# A minibinder on a Cutaneotrichosporon thioesterase domain-containing protein

The surface covered by the binder had two main parts. One was the target's N-terminal segment, an extended strand running into a proline-rich loop and a short helix. The other was a face of β-sheet, where hydrophobic side chains lay among polar and charged ones. The target was a thioesterase domain-containing protein from Cutaneotrichosporon, and the binder had 70 residues.

Target sequence: MLLRQASVVARARAPTLVPRRPIALLHLHPCTRSLSSTPSLRSRSSVNLANLVPATAADVQTFRDRTSGGFTEKHGVANDVTPAGFDPIPPENARGGRDVAGWRALYTGTVGPHWCNLHKTMHGGCAAWLVDNLTGRAVETLGTDTWWGPGVSINLDMTYQAPAHEGMVLDILVTVDRMTGSIAYTRCEVFEQATGERICSGNHVIMWRKPKKK

Starting binder: SDEVEIKLTIKEDENGKIYITVIITGEITPTLLRATPALVRALKEEFPGKKFNVTYRFEGNTIIVEMEQV

Modelled complex:
């Protein structure tokens, strides 16, 4: 149920979108609209995965062959994560890329001791590394001969909601929200598999240079 | 043009949970795409101590950012 809301409209030039301060001091007014239409970004404890194409043994092997050793430990964390399924890969479009709108990849993994801090919960840096690595892998999978590249992160933004204890089995859902010839918007959502509880999430915006002509 | 319209809506539910919707309308250029995460960071700084789940949707000439307090 919404109790209060406020709105503001402004014009800006793209290089500078930061709003004038203070936005948080907007006067919220009592909401008079129907409660039945309240929008929500709430993730459901189970995500509809019926359309994912199950990962094959070859997909798993390819993932292993191409996985770097990770930020702090080669092969340690990557060896504990397994592809489970993917949306169908969209065909190439006339611009030499793909029309990507919410393409998904699902991975599973069990929190190992080498993932953890001294309190036997998954280290926040490990979670960030997984988000970075798996969202980057999704962009590589959707690439074409002309529409991808070694990228740099321009934004990696993590939200931590609950601990993941050693031994916990995770569902790790990557979504590629948009992919252009030079920039991808991706996100990753990490859930406890048994309960559907959200552990953490991240947004990863990746940029690369377009290949030179020819 | 490099000018865009930004509509910001802040909603609060009965539990005090904050929802922020940002609608950016205009030509979606590489420059706009590079700048959009900084807007989200600035909005989070307006609500210190609050955590948000952030999603982006892209529809035509519109970027829709949904920020749900968690």
């Amino acid at each position: 149920m919404l109790l209060r809301q406020a709105s503001v409209v402004a014009r800006a030039r793209a290089p500078t979108l930061v709003p004038r301060r203070p936005i948080a001091l907007l006067h919220l007014h009592p909401c008079t609209r129907s409660l039945s239409s309240t929008p929500s970004l709430r993730s459901r404890s189970s995500v509809n995965l019926a359309n994912l194409v199950p990962a094959t043994a070859a997909d798993v092997q390819t993932f292993r062959d191409r996985t770097s050793g990770g930020f702090t430990e080669k092969h340690g964390v990557a060896n504990d994560v397994t592809p489970a399924g993917f949306d169908p890969i969209p065909p190439e479009n006339a611009r030499g890329g793909r029309d990507v709108a919410g393409w998904r990849a699902l991975y599973t993994g069990t929190v190992g001791p080498h993932w953890c801090n001294l309190h036997k919960t998954m280290h926040g840096g490990c979670a960030a590394w997984l988000v970075d690595n798996l969202t980057g892998r999704a962009v590589e999978t959707l690439g074409t001969d002309t529409w991808w590249g070694p990228g740099v992160s321009i934004n990696l933004d993590m939200t931590y909601q609950a601990p993941a204890h050693e031994g916990m089995v995770l569902d790790i859902l990557v979504t590629v929200d948009r992919m252009t010839g030079s920039i991808a918007y991706t996100r990753c959502e990490v859930f406890e598999q048994a309960t559907g509880e959200r552990i953490c999430s991240g947004n990863h915006v990746i940029m690369w240079r377009k290949p030179k002509k020819k | 043009s490099d000018e865009v319209e930004i509509k910001l809506t802040i909603k609060e539910d009965e539990n005090g949970k904050i929802y922020i919707t940002v609608i950016i309308t205009g030509e979606i250029t590489p420059t706009l795409l590079r700048a959009t995460p900084a807007l989200v960071r600035a909005l989070k700084e307006e609500f210190p101590g609050k955590k948000f789940n952030v999603t982006y949707r892209f529809e035509g000439n519109t970027i829709i950012v949904e920020m749900e307090q968690v």

The binder's first strand paired with the N-terminal segment, its third strand lay along the sheet, and its helix touched both. All structures were computed, and changes in binding reflect how a structure prediction model rated each variant's interface, with nothing measured. Each trial mutated the best binder so far, called the parent sequence.

## The paired strands and the sheet face

The first trial put glutamate in place of Lys7, which lay against target Val9, and lysine in place of Glu68, which touched target Leu41 and hydrogen-bonded to its backbone. The modelled interaction got weaker. Glu7 kept the valine contact, but Lys68 found no lasting partner. A positive charge may have been unwelcome near target Arg42, although the two mutations were not separated.

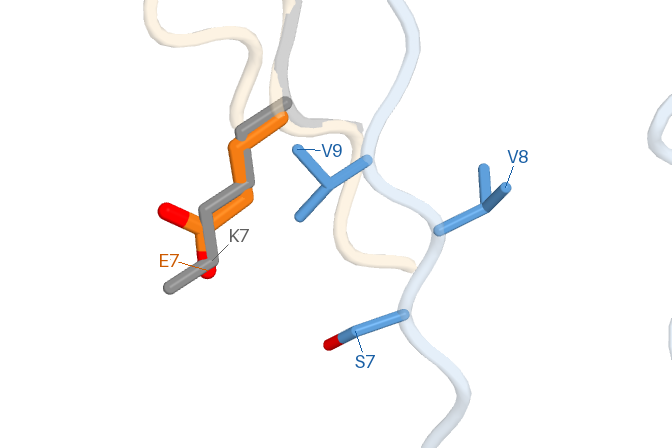
Glutamate in place of Lys7 beside target Ser7, Val8 and Val9, with the old side chain gray, the new one orange and target residues blue. Dashes in these pictures mark polar contacts in a single prediction; the text counts only contacts that most of the models share.

Next came arginine in place of Phe58, whose ring rested on target Asp177, Arg178 and Tyr185. Predicted binding was greatly reduced, and the model could not place the binder with confidence. Arginine might have paired with the aspartate, but it probably fitted this site poorly and brought a like charge toward Arg178.

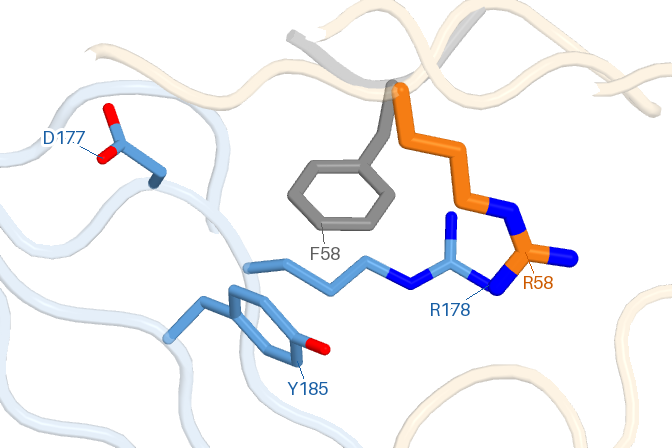
Arginine in place of Phe58, overlaid on the parent's pose, with target Asp177, Arg178 and Tyr185.

Arginine in place of Lys51 was combined with tryptophan in place of Tyr56. The lysine had hydrogen-bonded to the backbone of target Tyr160, and the tyrosine had touched target Tyr185 and Asn203. This variant underperformed badly in silico. Arg51 preserved the hydrogen bond, while Trp56 exchanged target Asn203 for Asp177. The larger ring was the likelier cause, though it was never tested alone.

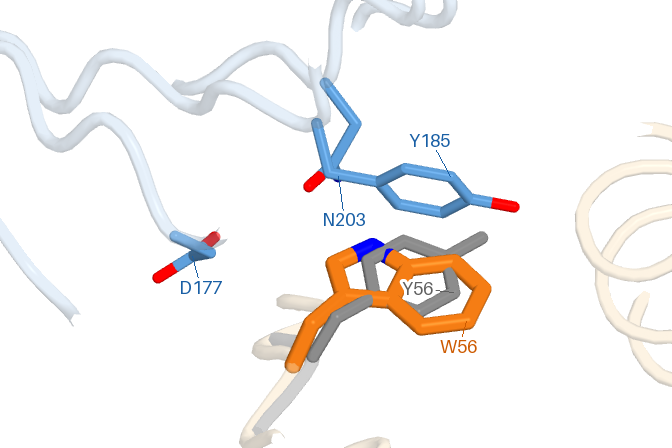
Tryptophan in place of Tyr56, with target Asp177, Tyr185 and Asn203.

## The helix and the target's N-terminal segment

The fourth trial introduced leucine in place of Ile6, isoleucine in place of Pro37, glutamine in place of Glu46 and isoleucine in place of Val54. Ile6 had touched target Leu17, and Pro37 target Asn155, Tyr185 and Val205. Glu46 had bonded to the backbone of target Ile23 and Ala24, and Val54 through its own backbone to target Asn203. The set was predicted to weaken binding severely. No reliable arrangement emerged, so contacts could not identify the cause.

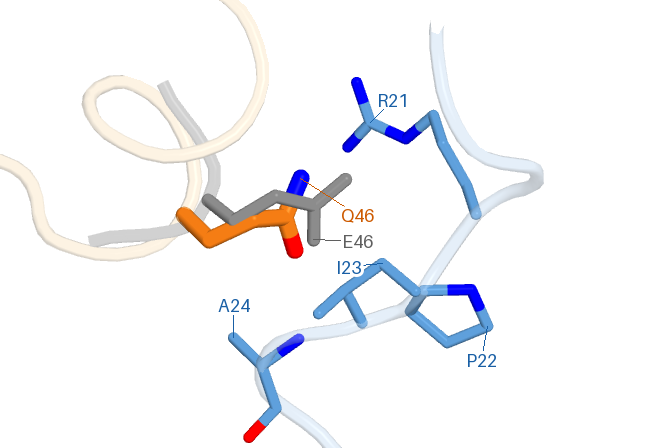
Glutamine in place of Glu46, overlaid on the parent's pose, with target Arg21 through Ala24.

Leucine in place of Ile6 and glutamine in place of Glu46 were tried again, now with phenylalanine in place of Leu39 and tryptophan in place of Phe47. Leu39 had touched target Leu17 and Pro19, whereas Phe47 had no consistent partner. Predicted binding improved, and all four mutations entered the parent sequence.

Leu6 added a contact with target Ala12, Phe39 added target Val18, and Trp47 settled against target Ile23 and Ala24. Gln46 gained a hydrogen bond to the backbone of target Arg21, plausibly because an amide can donate as well as accept. Fuller coverage of this largely nonpolar stretch may explain the gain, with the credit undivided. The result also cast suspicion on Ile37 or Ile54 in the preceding trial.

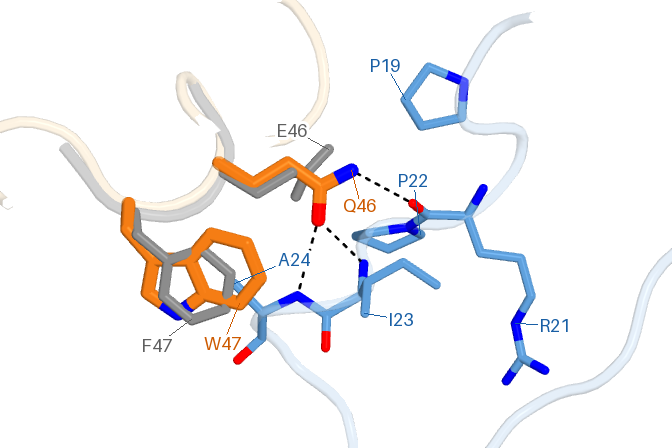
Glutamine in place of Glu46 and tryptophan in place of Phe47, with target Pro19 and Arg21 through Ala24.

Isoleucine in place of Leu8 altered a residue that paired with the backbone of target Val8 and touched both that valine and target Ile23. Predicted binding was essentially unchanged, and the parent was retained. Ile8 lost the packing against Val8 but kept the rest, which apparently sufficed.

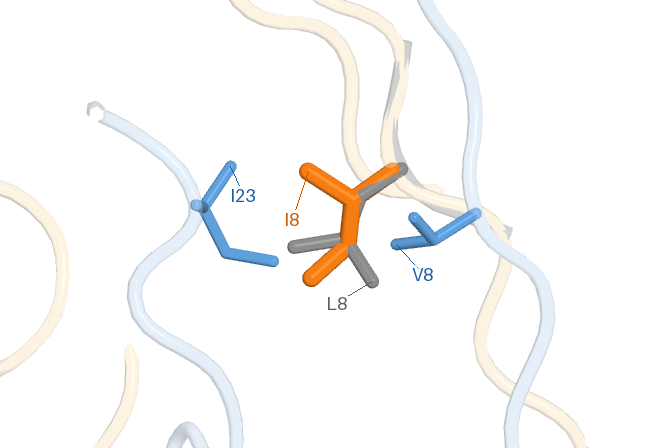
Isoleucine in place of Leu8, with target Val8 and Ile23.

Aspartate in place of Glu14 shortened a residue that bonded to the backbone of target Met1 and touched target Leu3. The modelled interaction stayed about level, so Glu14 remained. Both contacts survived, as might be expected when the hydrogen bond belongs to the main chain.

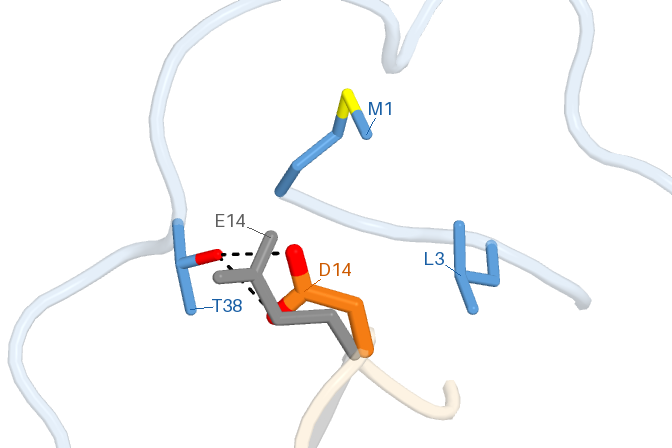
Aspartate in place of Glu14, with target Met1, Leu3 and Thr38.

The eighth trial placed leucine in place of Asp2, phenylalanine in place of Leu6, methionine in place of Ala35 and tyrosine in place of Phe39. Asp2 had formed a salt bridge with target Arg13. Leu6 and Phe39 had both packed against target Leu17, which Ala35 only grazed. The variant underperformed its parent in silico. Met35 reached target Pro15 and Leu17, but the salt bridge vanished, Phe6 kept only its backbone pairing, and Tyr39 made only glancing contact. Together these losses probably outweighed the gain.

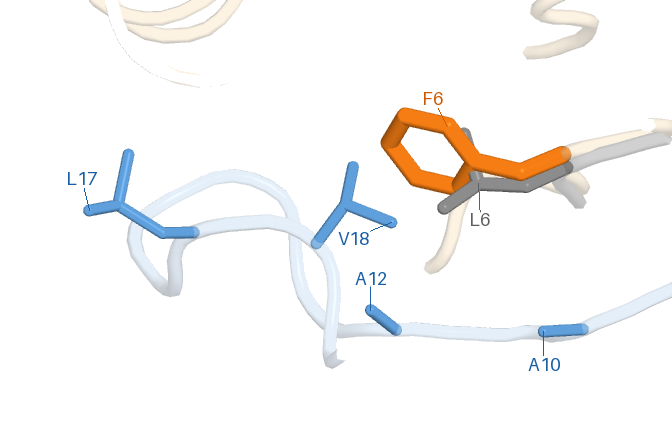
Phenylalanine in place of Leu6, with target Ala10, Ala12, Leu17 and Val18.

## The sheet and its borders

Phenylalanine in place of Leu33 came with tyrosine in place of Phe52. Leu33 had rested on target Ile183 and Tyr185, and the backbone of Phe52 had bonded to target Thr159. Predicted binding fell sharply. Those contacts persisted and Phe33 added target Thr180, yet the binder's Gln46 lost backbone partners at target Arg21 and Ala24. Added bulk may have shifted the binder, but the local contacts did not explain so large a drop.

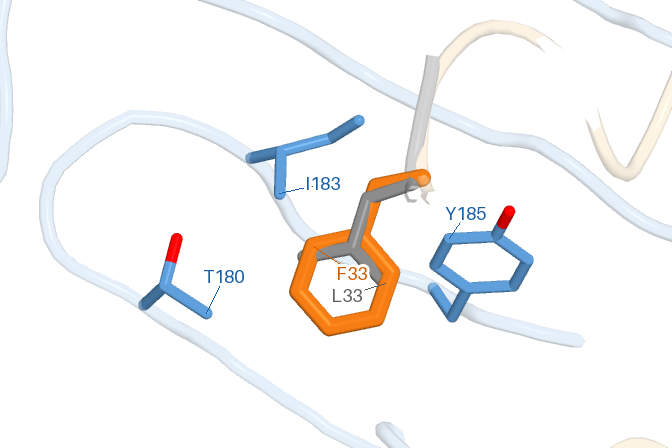
Phenylalanine in place of Leu33, with target Thr180, Ile183 and Tyr185.

The tenth trial used histidine in place of Ile28, which only brushed target Arg178, and aspartate in place of Glu68, which touched target Leu41. The modelled interaction got stronger, and both mutations were carried forward. His28 hydrogen-bonded to Arg178, as an uncharged imidazole can and isoleucine's side chain cannot. Asp68 had little contact, and the binder's Lys17 came near the like charge of target Arg42. The new hydrogen bond was a plausible source of the gain, but was not isolated.

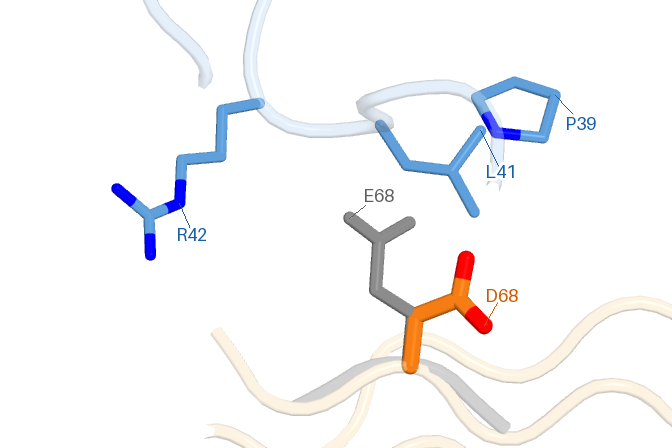
Aspartate in place of Glu68, with target Pro39, Leu41 and Arg42.

Isoleucine in place of Leu6 restored the original residue beside target Leu17, while aspartate in place of Gln46 removed the amide bonded to target Arg21, Ile23 and Ala24. The pair was predicted to weaken binding. Ile6 made the same contacts as leucine, but Asp46 kept only the hydrogen bond to Ile23. A shorter side chain unable to donate probably suited that stretch of backbone less well.

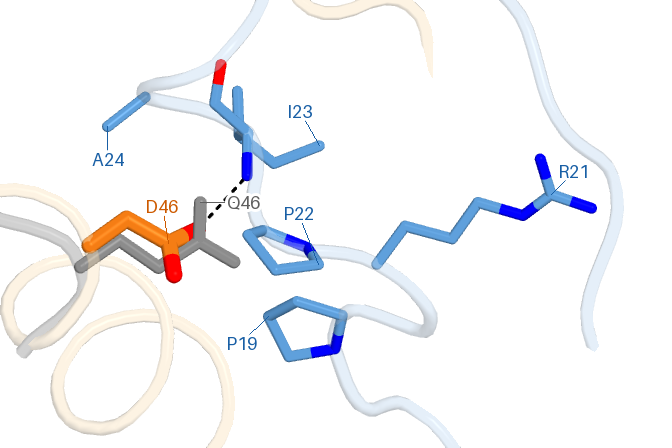
Aspartate in place of Gln46, with target Pro19 and Arg21 through Ala24.

Tyrosine in place of Phe58 added a hydroxyl to the ring lying on target Asp177, Arg178 and Tyr185. The modelled interaction became far weaker, with no trustworthy placement of the binder. Taken with the arginine variant, this suggested a snug site that accepted neither extra length nor a polar tip.

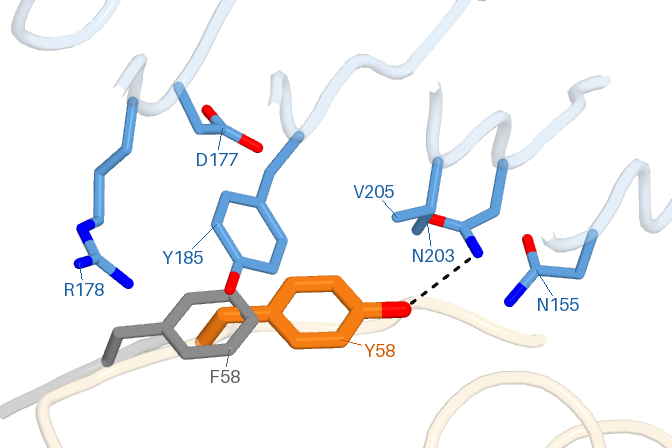
Tyrosine in place of Phe58, with target residues including Asp177, Arg178 and Tyr185.

## The outer contacts and the helix face

Asparagine in place of Asp13 removed a charge that only skimmed target Met1, Leu2 and Leu3. Predicted binding hardly moved, and the parent stood. Asn13 was equally peripheral, and new salt bridges elsewhere, from binder Glu5 to target Arg11 and binder Asp68 to target Arg42, brought no evident net benefit.

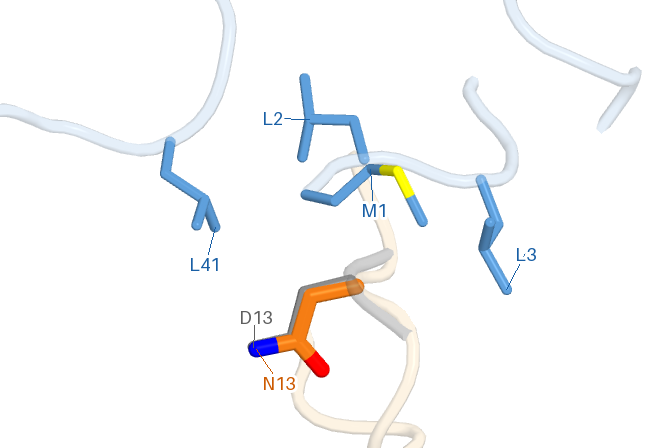
Asparagine in place of Asp13, with target Met1, Leu2, Leu3 and Leu41.

Another trial combined phenylalanine in place of Leu6, valine in place of Lys44, glutamate in place of Asn53 and phenylalanine in place of Tyr56. In that order, the old residues had touched target Leu17, formed a salt bridge with target Asp157, hydrogen-bonded to target Ser201, and packed on target Tyr185 and Asn203. Predicted binding dropped steeply, and the binder's position became uncertain. Valine could not have kept the salt bridge, but any of the four might have contributed.

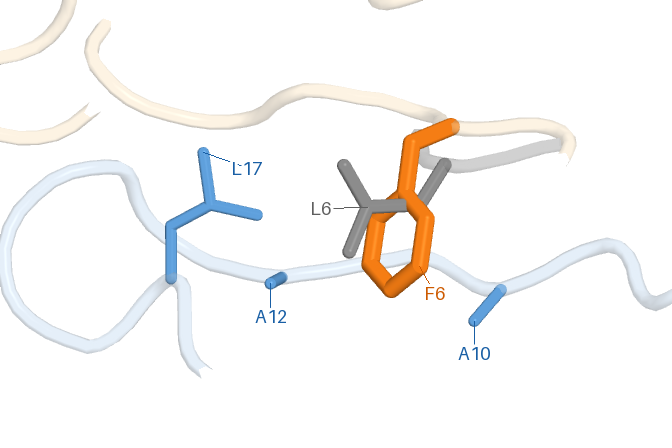
Phenylalanine in place of Leu6, with target Ala10, Ala12 and Leu17.

The fifteenth trial brought tryptophan in place of Glu3, methionine in place of Glu14, tryptophan in place of Arg34 and tyrosine in place of Lys51. Glu3 had paired with target Arg11, Glu14 had met target Met1 and Leu3, Arg34 had touched target Met207, and Lys51 had bonded to target Tyr160. The variant underperformed by a wide margin in silico and yielded no dependable complex. Trading charges for bulky, less polar groups may have cost both electrostatic pairing and fit.

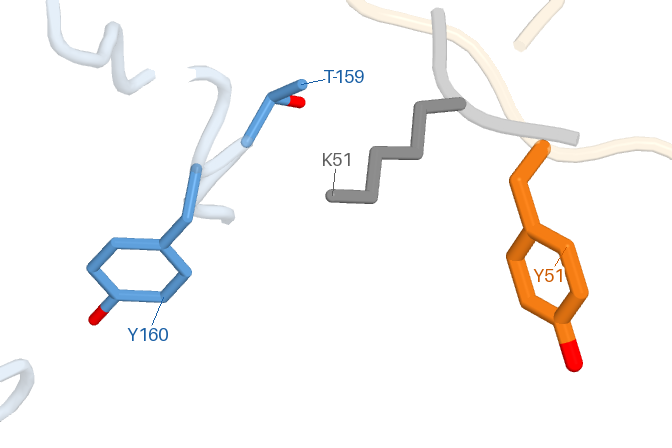
Tyrosine in place of Lys51, overlaid on the parent's pose, with target Thr159 and Tyr160.

Leucine in place of Ala42 enlarged a helix residue that sat against target Pro19. Predicted binding was reduced. Leu42 held no regular contact, and the binder's Pro37 lost touch with target Tyr185. The small alanine had probably allowed the helix to approach more closely.

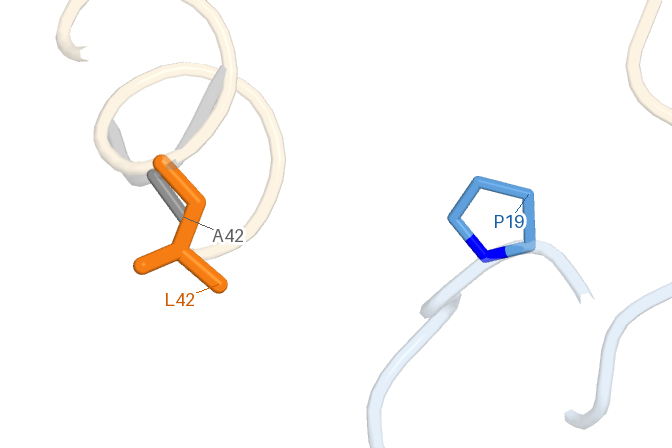
Leucine in place of Ala42, with target Pro19.

Glutamate in place of Lys7 returned, alongside isoleucine in place of Thr9, isoleucine in place of Lys11 and methionine in place of Phe39. The lysines had touched target Val9 and Leu2 respectively, Thr9 had hydrogen-bonded to target Ser7, and Phe39 had covered target Leu17, Val18 and Pro19. The modelled interaction weakened greatly, leaving no credible binding geometry. Losing the threonine hydroxyl or the aromatic ring could have mattered, but the effects were inseparable.

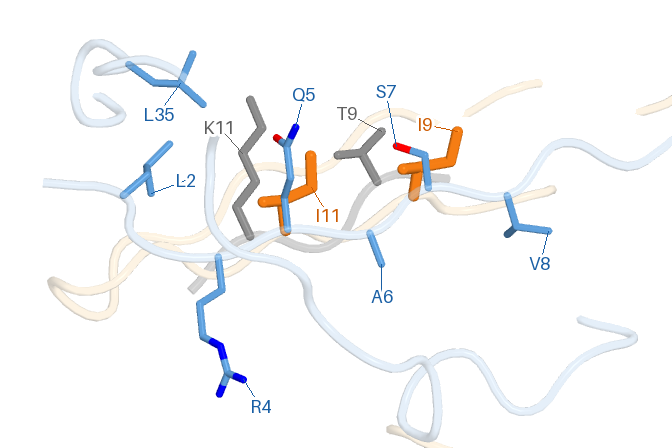
Isoleucine in place of both Thr9 and Lys11, overlaid on the parent's pose, with target residues including Leu2, Gln5 and Ser7.

Tyrosine in place of Thr55 changed a third-strand residue that touched target Arg187. The variant outperformed its parent in silico and was adopted. Tyr55 kept that contact, reached target Ser45 and hydrogen-bonded to target Arg198. A long aromatic side chain with a polar tip apparently suited this arginine-rich patch, and here the gain belonged to a single mutation.

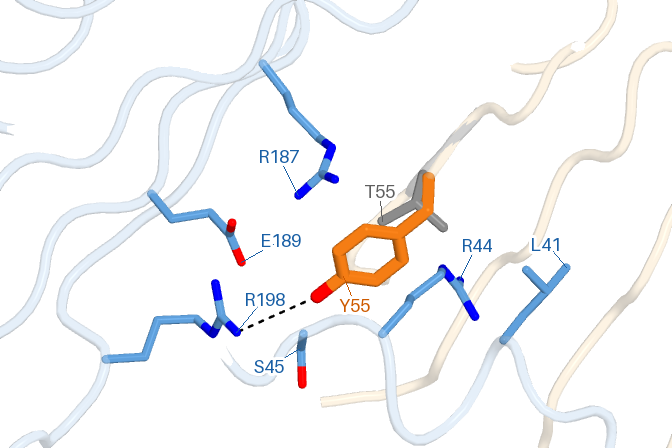
Tyrosine in place of Thr55, with target residues including Ser45, Arg187 and Arg198.

## What the target asked of a binder

The best design carried Leu6, His28, Phe39, Gln46, Trp47, Tyr55 and Asp68. Its interface was modelled with confidence, and its predicted binding was far stronger than that of the starting binder.

Final binder: SDEVELKLTIKEDENGKIYITVIITGEHTPTLLRATPAFVRALKEQWPGKKFNVYYRFEGNTIIVEMDQV

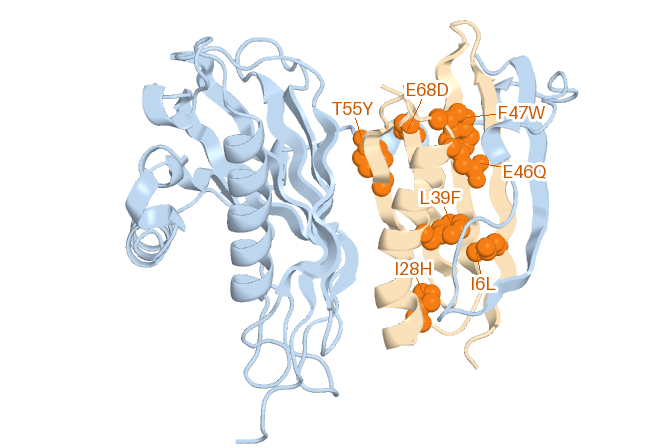
The final complex, with the target pale blue, the binder pale orange and side chains that differ from the start as orange spheres.

Along the target's N-terminal segment, the predictions favored backbone pairing by binder residues 2 to 14, with aliphatic side chains at 6 and 8 and an acid at 2 facing target Arg13. Conservative changes at binder positions 8, 13 and 14 made little difference. Against target residues 17 to 24, they favored a small Ala42 and, as a group, Phe39, Gln46 and Trp47.

On the sheet, the favored binder kept Leu33, Pro37, Tyr56 and Phe58 around target Tyr185, with Lys44 opposite target Asp157. It offered hydrogen-bonding rings to target arginines through Tyr55 and, less certainly, His28. The clearest things to avoid were arginine or tyrosine at binder position 58 and leucine at 42. Larger rings at 33 or 56, aspartate at 46 and lysine at 68 were also disfavored in the predictions, though only in combination with other mutations.